Q: How does the starting antibody Fv sit on its target, the bacterioferritin-associated ferredoxin from Chitinivorax?

Starting design: VH: QVQLVQSGAEVKKPGASVKVSCKASGYTFTDYFIHWVRQAPGQGLEWMGTIFPKNGKTNYAQKFQGRVSMTRDTSTSTVYMELSSLRYEDTAVYYCARFAPWGIPEEDEDNDDNREYWGQGTLVTVSS VL: QSVLTQPASVSGSPGQSITISCTGTSSEFRYDNSVSWYQQHPGKAPKLMIYEVSKRPSGVSSRFSGSKSGNTASLTISGLQAEDEADYYCFSLDSKIRFVFGGGTKLTVL

Target: MSVLIIDRCVCRQRTFAELLQVALEWDGDVDCVMLLTGAGLQCGRCRPWLRQALQQRVPEIVVDLAGQRDATVLVAHFSNPSSTP

Computed backbone of the complex, before any changes:
């Protein structure tokens, strides 16, 4: 079984670790962090996992690809450092 | 529809403090940052700091640390900027503004341009 | 406090094109798509002309365009008109999530 680690908003090249620091400094939610840094505002594909990472206060989300209907799309997007929208 | 209306002009002596108000209307006050930017006569725009009205958290430009305080009152949708230990070079027009550097793809407004709104400015003159 | 570098003044004749440069450090341009340009007429608040390097807000003429290469952003105004005479400021978000304006450029239309 393969896993995918999602640790950044690829379209803006923002890591969840740095976005957690922004959220801590501003005591802010995902909307606050997106407005400050632009994360999730170009392509939006990272938003669900960014929200989860901020809620759980973790720098990455581990996604089990078994049973994922969109696994190929997820891997293509998050495994390519310069994915385009 | 969105408006930022600031308090009136002030004249202060060196060493005093000034507190400028900025009343917001036409949008959900707690959802957007408010920034303070000043402009001395004949000079450029200078960012002073930012407040997030939802929680009151602030971030100030290093130049103003220790002299500036930004606060808000969510019940009146108003932010305040207080600058202390005034000097002659603090003579400027002080603006509150709601702006962000990023567009938001799901906004219907368009334009909005309209992601940015400025108050009318408050002239503060520091004179002996 | 840091300030992005702009020429103090530029000028052009009606109908011509002009370009205003804005240069910063890597730290000042850490969020590389955060560049905005503001137009300010005397006595008025600034108006947003370009955001995210090259995007125009609704209502801004297509005569205004923006670009960036390395640590230099540019605002280009084509088909100059008298009402374009104003001060122009670039703006970015730096590595500490602080907002940085350029020193401003006075555009004269002759």
């Amino acid at each position: 079984m393969s896993v995918l680690i999602i640790d950044r908003c690829v379209c803006r090249q923002r890591t969840f670790a740095e976005l957690l620091q922004v959220a801590l400094e501003w005591d802010g939610d995902v909307d606050c962090v997106m407005l400050l840094t632009g994360a999730g505002l170009q392509c939006g594909r990272c938003r669900p996992w960014l929200r989860q990472a901020l809620q759980q206060r973790v720098p990455e989300i581990v996604v089990d690809l078994a049973g994922q209907r969109d696994a190929t799309v997820l891997v293509a997007h998050f495994s390519n450092p310069s994915s385009t929208p | 529809q969105v408006q930022l209306v600031q308090s009136g002009a002030e004249v202060k002596k060196p060493g005093a403090s000034v507190k400028v108000s900025c009343k917001a209307s036409g949008y959900t006050f707690t959802d957007y940052f408010i920034h303070w930017v000043r402009q001395a006569p004949g000079q450029g725009l200078e960012w002073m700091g930012t407040i997030f009205p939802k929680n009151g958290k602030t971030n100030y430009a290093q130049k103003f640390q220790g002299r500036v305080s930004m606060t808000r009152d969510t019940s009146t949708s108003t932010v305040y900027m207080e600058l202390s230990s005034l000097r002659y070079e603090d003579t400027a027009v002080y603006y509150c503004a709601r702006f962000a550097p990023w567009g938001i793809p799901e906004e219907d407004e368009d334009n909005d341009d309209n992601r940015e709104y400025w108050g009318q400015g408050t002239l503060v003159t520091v004179s002996s | 406090q840091s300030v992005l570098t702009q020429p103090a003044s530029v000028s052009g004749s009606p109908g011509q094109s002009i370009t205003i440069s804005c240069t910063g450090t890597s730290s000042e341009f850490r969020y590389d798509n955060s560049v905005s340009w503001y137009q300010q007429h005397p006595g008025k608040a600034p108006k947003l002309m370009i955001y995210e390097v090259s995007k125009r807000p609704s209502g801004v003429s297509s005569r205004f365009s923006g670009s960036k290469s390395g640590n230099t952003a540019s605002l280009t105004i084509s088909g100059l008109q008298a009402e374009d005479e104003a001060d122009y400021y670039c703006f970015s978000l730096d590595s500490k999530i602080r907002f940085v304006f350029g020193g401003g450029t006075k555009l004269t239309v002759l």

A: Every structure and binding effect here is computed, and none is measured. Numbering is sequential along each chain; H: and L: mark the heavy and light chains, and target residues have no prefix.

H:F33, H:T50, H:F52, H:K57 and H:N59 gather around the target's W26, while H:N55 hydrogen bonds to the backbone of W26 and D27. H:F33 and L:I97 meet L36, and H:W102 lies against R12, T37, G38 and L41. Salt bridges join H:K54 to D29 and L:E52 to R12.

Q: What does H:K57S do?

A: It is predicted to be neutral, so the parent sequence, the best design so far, stays. Like lysine, serine rests against W26, and it adds a hydrogen bond to that residue's backbone. The long, charged side chain seems dispensable.

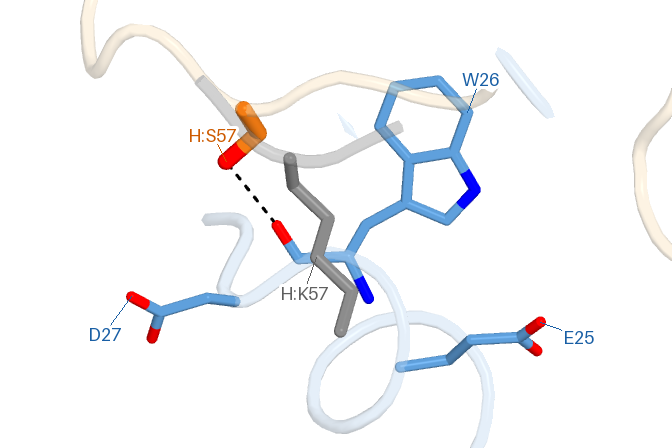
H:K57S near E25, W26 and D27, with the old side chain gray, the new one orange and target residues blue. These views use one predicted model apiece and draw its polar contacts as dashes; some don't hold up in repeat predictions, and the text doesn't count them.

Q: And H:P105W, in CDR-H3?

A: The model finds binding about as likely, and the mutation is not kept. Proline sits against L41, whereas tryptophan only grazes R47, suggesting that this L41 contact contributes little.

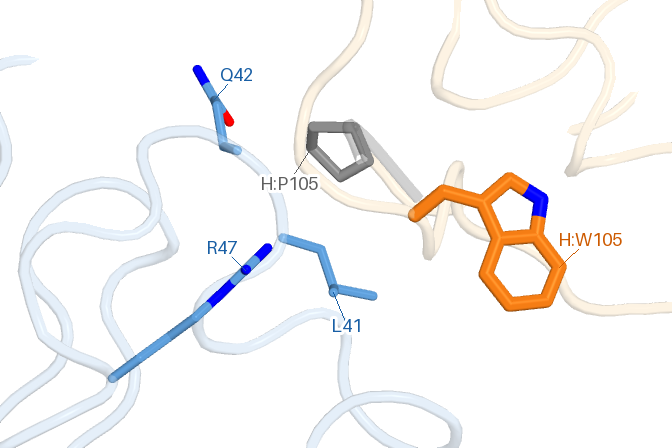
H:P105W with the target's L41, Q42 and R47.

Q: What about H:F52I/H:E106W?

A: This variant is predicted to diminish binding and is dropped. H:F52 contacts W26 and C32 in the parent sequence, H:E106 has no stable partner, and the variant cannot be placed reliably. Losing the aromatic ring is a plausible cause, but the mutations' effects are not separated.

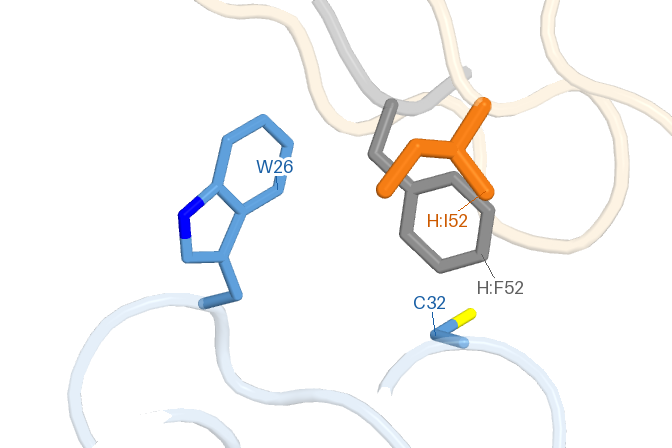
H:F52I with the target's W26 and C32.

Q: How does H:F52Y/L:S95R fare?

A: It is predicted to be beneficial and becomes the parent sequence. Tyrosine preserves the ring's contacts with W26 and C32 and adds a hydrogen bond to D29. Elsewhere, L:Y31 gains contact with T37, and H:W102 loses its hydrogen bond to the L35 backbone. Neither residue at L:95 engages the target steadily, so the tyrosine is the likelier explanation, though it is not isolated.

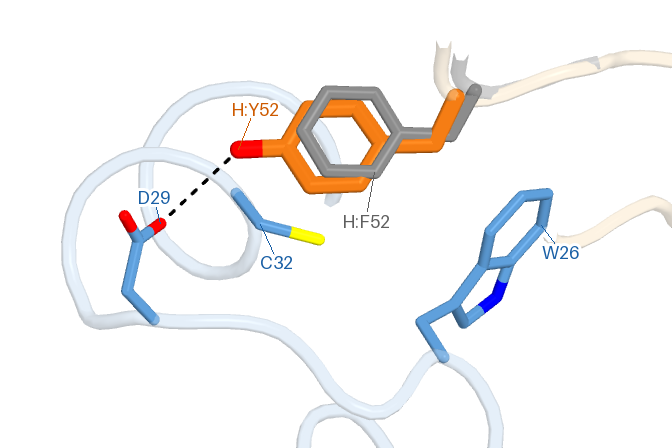
H:F52Y with the target's W26, D29 and C32.

Q: What happens with H:G103E?

A: The prediction is neutral, and glycine stays. Either residue merely brushes L41 from CDR-H3. H:W102 recovers its bond to the L35 backbone, without evident benefit.

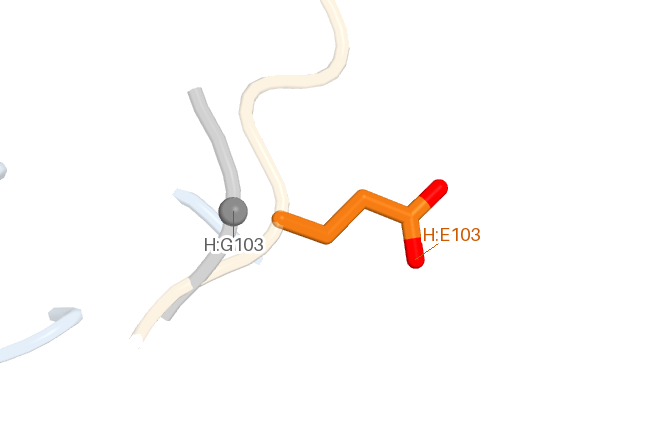
H:G103E, with no target residue close enough to draw.

Q: And L:I97T, in CDR-L3?

A: It is predicted to be strongly deleterious and is discarded. Isoleucine nestles against V22 and L36; with threonine, no dependable binding arrangement emerges. A smaller, polar side chain probably suits this hydrophobic patch poorly.

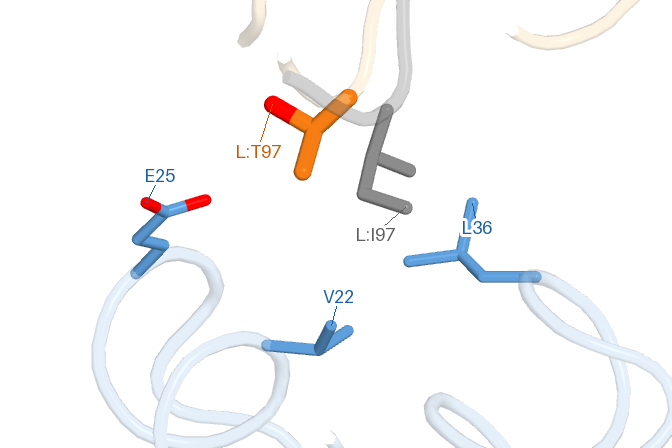
L:I97T laid onto the parent sequence's pose, with V22, E25 and L36.

Q: What comes of H:F33Y/H:N59E?

A: By the model, this variant is far less likely to bind, so the parent sequence stands. H:F33 had contacted W26, C32, L35 and L36, and H:N59 had touched W26; the new contacts are uncertain. Either a hydroxyl among hydrophobic residues or a negative charge beside W26 could be responsible.

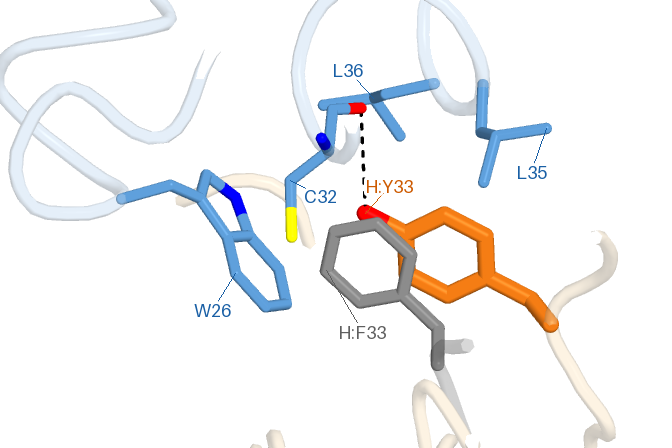
H:F33Y with the target's W26, C32, L35 and L36.

Q: What does H:Y52N do?

A: It is predicted to diminish binding sharply, and tyrosine stays. The ring covers W26 and C32 while its hydroxyl bonds to D29, but the asparagine variant has no trustworthy placement. Asparagine can hydrogen bond too, yet presumably lacks the reach and broad surface needed here.

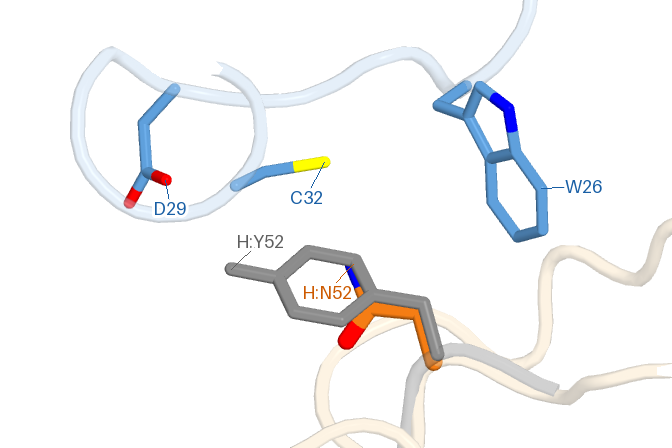
H:Y52N laid onto the parent sequence's pose, with W26, D29 and C32.

Q: How about H:F33Y/L:I97L?

A: The pair is predicted to be highly deleterious and is not adopted. Both original residues touch L36, and the model cannot settle how the variant sits. Leucine is hydrophobic but branches differently from isoleucine; its own effect cannot be read from this pair.

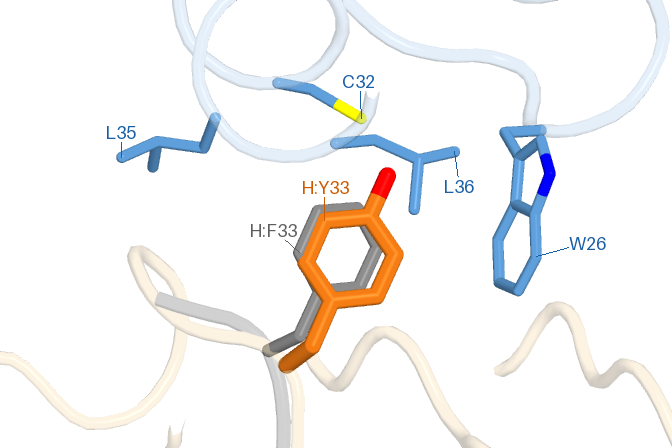
H:F33Y, from H:F33Y/L:I97L, beside W26, C32, L35 and L36.

Q: And H:F33Y alone?

A: It too is far less likely to bind, by the model, and is rejected. The CDR-H1 phenylalanine's fit against W26, C32, L35 and L36 gives way to an uncertain placement. Tyrosine adds only a hydroxyl, which may lack room or a polar partner. This mutation could account for both earlier pairs, leaving H:N59E and L:I97L unjudged.

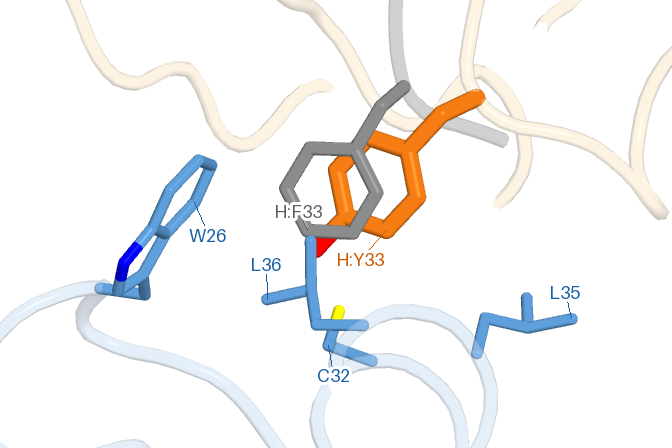
H:F33Y alone, beside W26, C32, L35 and L36.

Q: What about L:E52Y, in CDR-L2?

A: A strongly deleterious effect is predicted, so glutamate remains. It forms a salt bridge with R12, whereas the tyrosine variant cannot be positioned with confidence. Lost charge, added bulk or both may explain this.

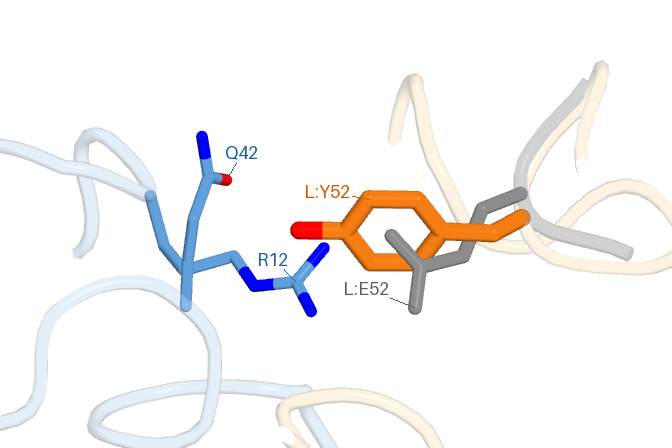
L:E52Y laid onto the parent sequence's pose, with R12 and Q42.

Q: How does L:I97P do?

A: It is predicted to diminish binding greatly and is set aside. Isoleucine's contacts with V22 and L36 have no reliably modelled counterpart. Proline has less reach and restricts the backbone, so it may both cover the patch poorly and reshape the loop.

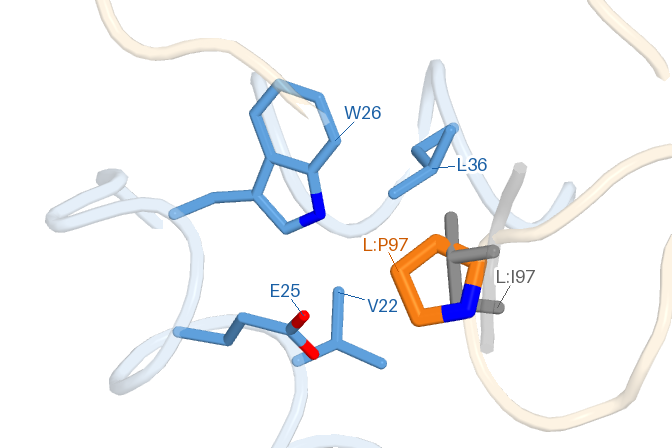
L:I97P with the target's V22, E25, W26 and L36.

Q: What follows from L:Y31W/L:E52D?

A: This variant is predicted to be neutral and is not carried forward. In CDR-L1, tryptophan retains tyrosine's contacts with R14 and T37 and its hydrogen bond to E18, and also leans on E18. Aspartate keeps the R12 salt bridge, and the H:W102 backbone gains a hydrogen bond to R12. Alongside L:E52Y, this suggests that an acid of either length serves at L:52.

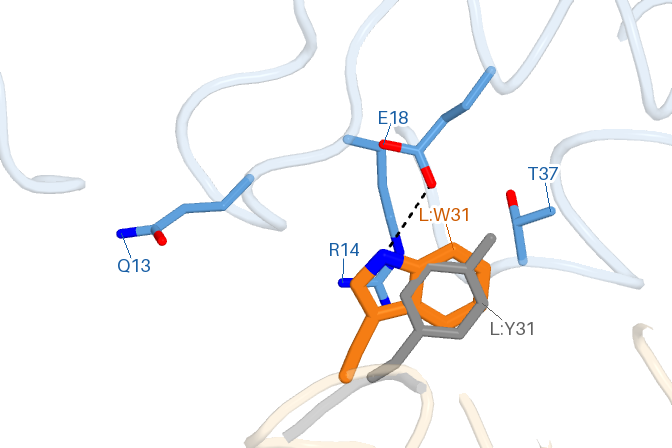
L:Y31W with the target's Q13, R14, E18 and T37.

Q: And H:N55D, in CDR-H2?

A: The model makes binding much less likely, so asparagine stays. Its hydrogen bonds go to the backbone of W26 and D27, while the variant's position is unresolved. Aspartate has a similar shape, but its side chain cannot donate hydrogen bonds and may be repelled by D27 and D29.

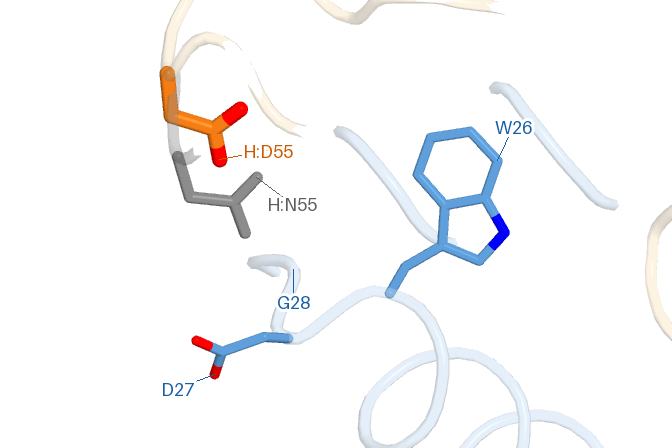
H:N55D with the target's W26, D27 and G28.

Q: What does H:E116T do?

A: It is predicted to boost binding and joins the parent sequence. Neither residue at this CDR-H3 position holds a steady target contact. H:W102 regains its bond to the L35 backbone, but that also happens with the neutral H:G103E, so the contacts do not explain the gain.

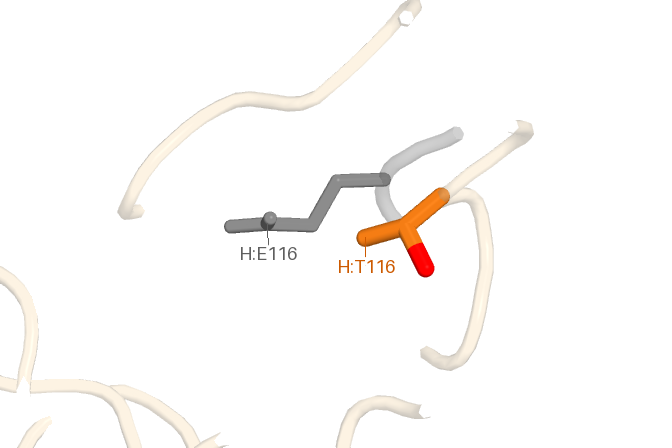
H:E116T, with no target residue close enough to draw.

Q: How about H:K54R?

A: This mutation is predicted to be beneficial and is carried forward. Like lysine, arginine lies against D29 and forms salt bridges with D29 and D31; elsewhere, L:Y31 gains packing against E18. The broader guanidinium group may span these acids better, though its unchanged partners leave that uncertain.

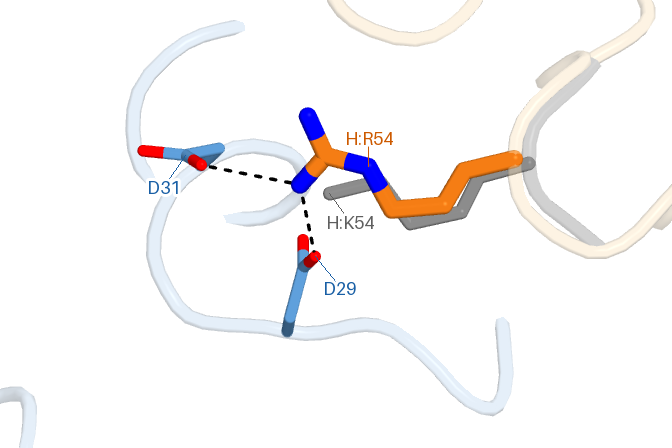
H:K54R with the target's D29 and D31.

Q: And H:N55R/L:I97P?

A: It is predicted to be strongly deleterious, leaving the parent sequence unchanged. Arginine trades the hydrogen bonds to the W26 and D27 backbone for a salt bridge with D29. Proline touches V22 and L36, where isoleucine now touches only L36. H:I104 gains contact with L41 and L:F99 with L36, but H:Y52 loses its packing against D29 and L:Y31 its hold on E18. New contacts evidently need not mean improvement. Since L:I97P alone is deleterious in an earlier parent sequence, the arginine's share is unclear.

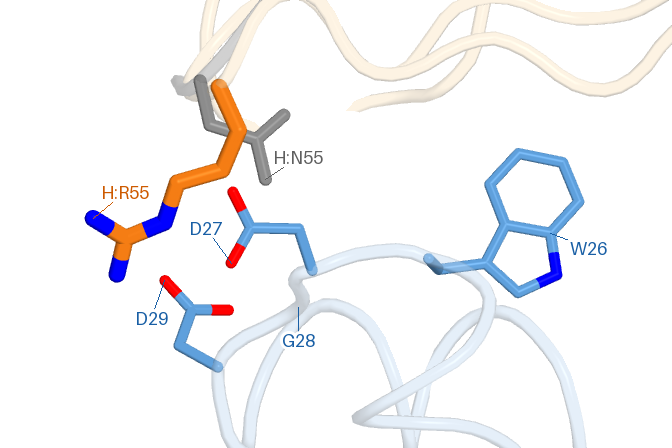
H:N55R with the target's W26, D27, G28 and D29.

Q: Which design is best overall?

A: The one carrying H:F52Y/H:K54R/H:E116T/L:S95R. By the model it is far more likely to bind than the starting design, with moderate confidence in its interface.

Its sequence is: VH: QVQLVQSGAEVKKPGASVKVSCKASGYTFTDYFIHWVRQAPGQGLEWMGTIYPRNGKTNYAQKFQGRVSMTRDTSTSTVYMELSSLRYEDTAVYYCARFAPWGIPEEDEDNDDNRTYWGQGTLVTVSS VL: QSVLTQPASVSGSPGQSITISCTGTSSEFRYDNSVSWYQQHPGKAPKLMIYEVSKRPSGVSSRFSGSKSGNTASLTISGLQAEDEADYYCFSLDRKIRFVFGGGTKLTVL

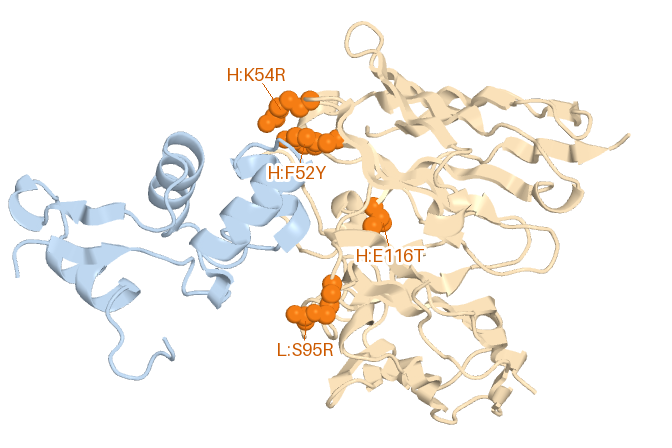
The whole final complex, with the target pale blue, the binder pale orange and side chains that differ from the start as orange spheres.

Q: What does this target want from a binder?

A: The predictions favor hydrophobic cover for the surface around W26, C32 and L36: phenylalanine at H:33, isoleucine at L:97 and an aromatic ring at H:52, where tyrosine also reaches D29. H:W102 spans the neighboring surface from R12 to L41, though no variant tests it.

Around that core, they favor arginine at H:54 facing D29 and D31, asparagine at H:55 for the target backbone, and an acid at L:52 facing R12. Threonine is preferred to glutamate at H:116 for unclear reasons. H:57, H:103 and H:105 tolerate the mutations tried, as does L:31 when tryptophan comes with L:E52D.

They disfavor a hydroxyl on the H:33 ring, threonine or proline at L:97, a small polar residue at H:52, aspartate at H:55 and tyrosine at L:52. Even a conservative swap depends on its surroundings: phenylalanine to tyrosine finds a polar partner at H:52, but is predicted to diminish binding sharply at H:33.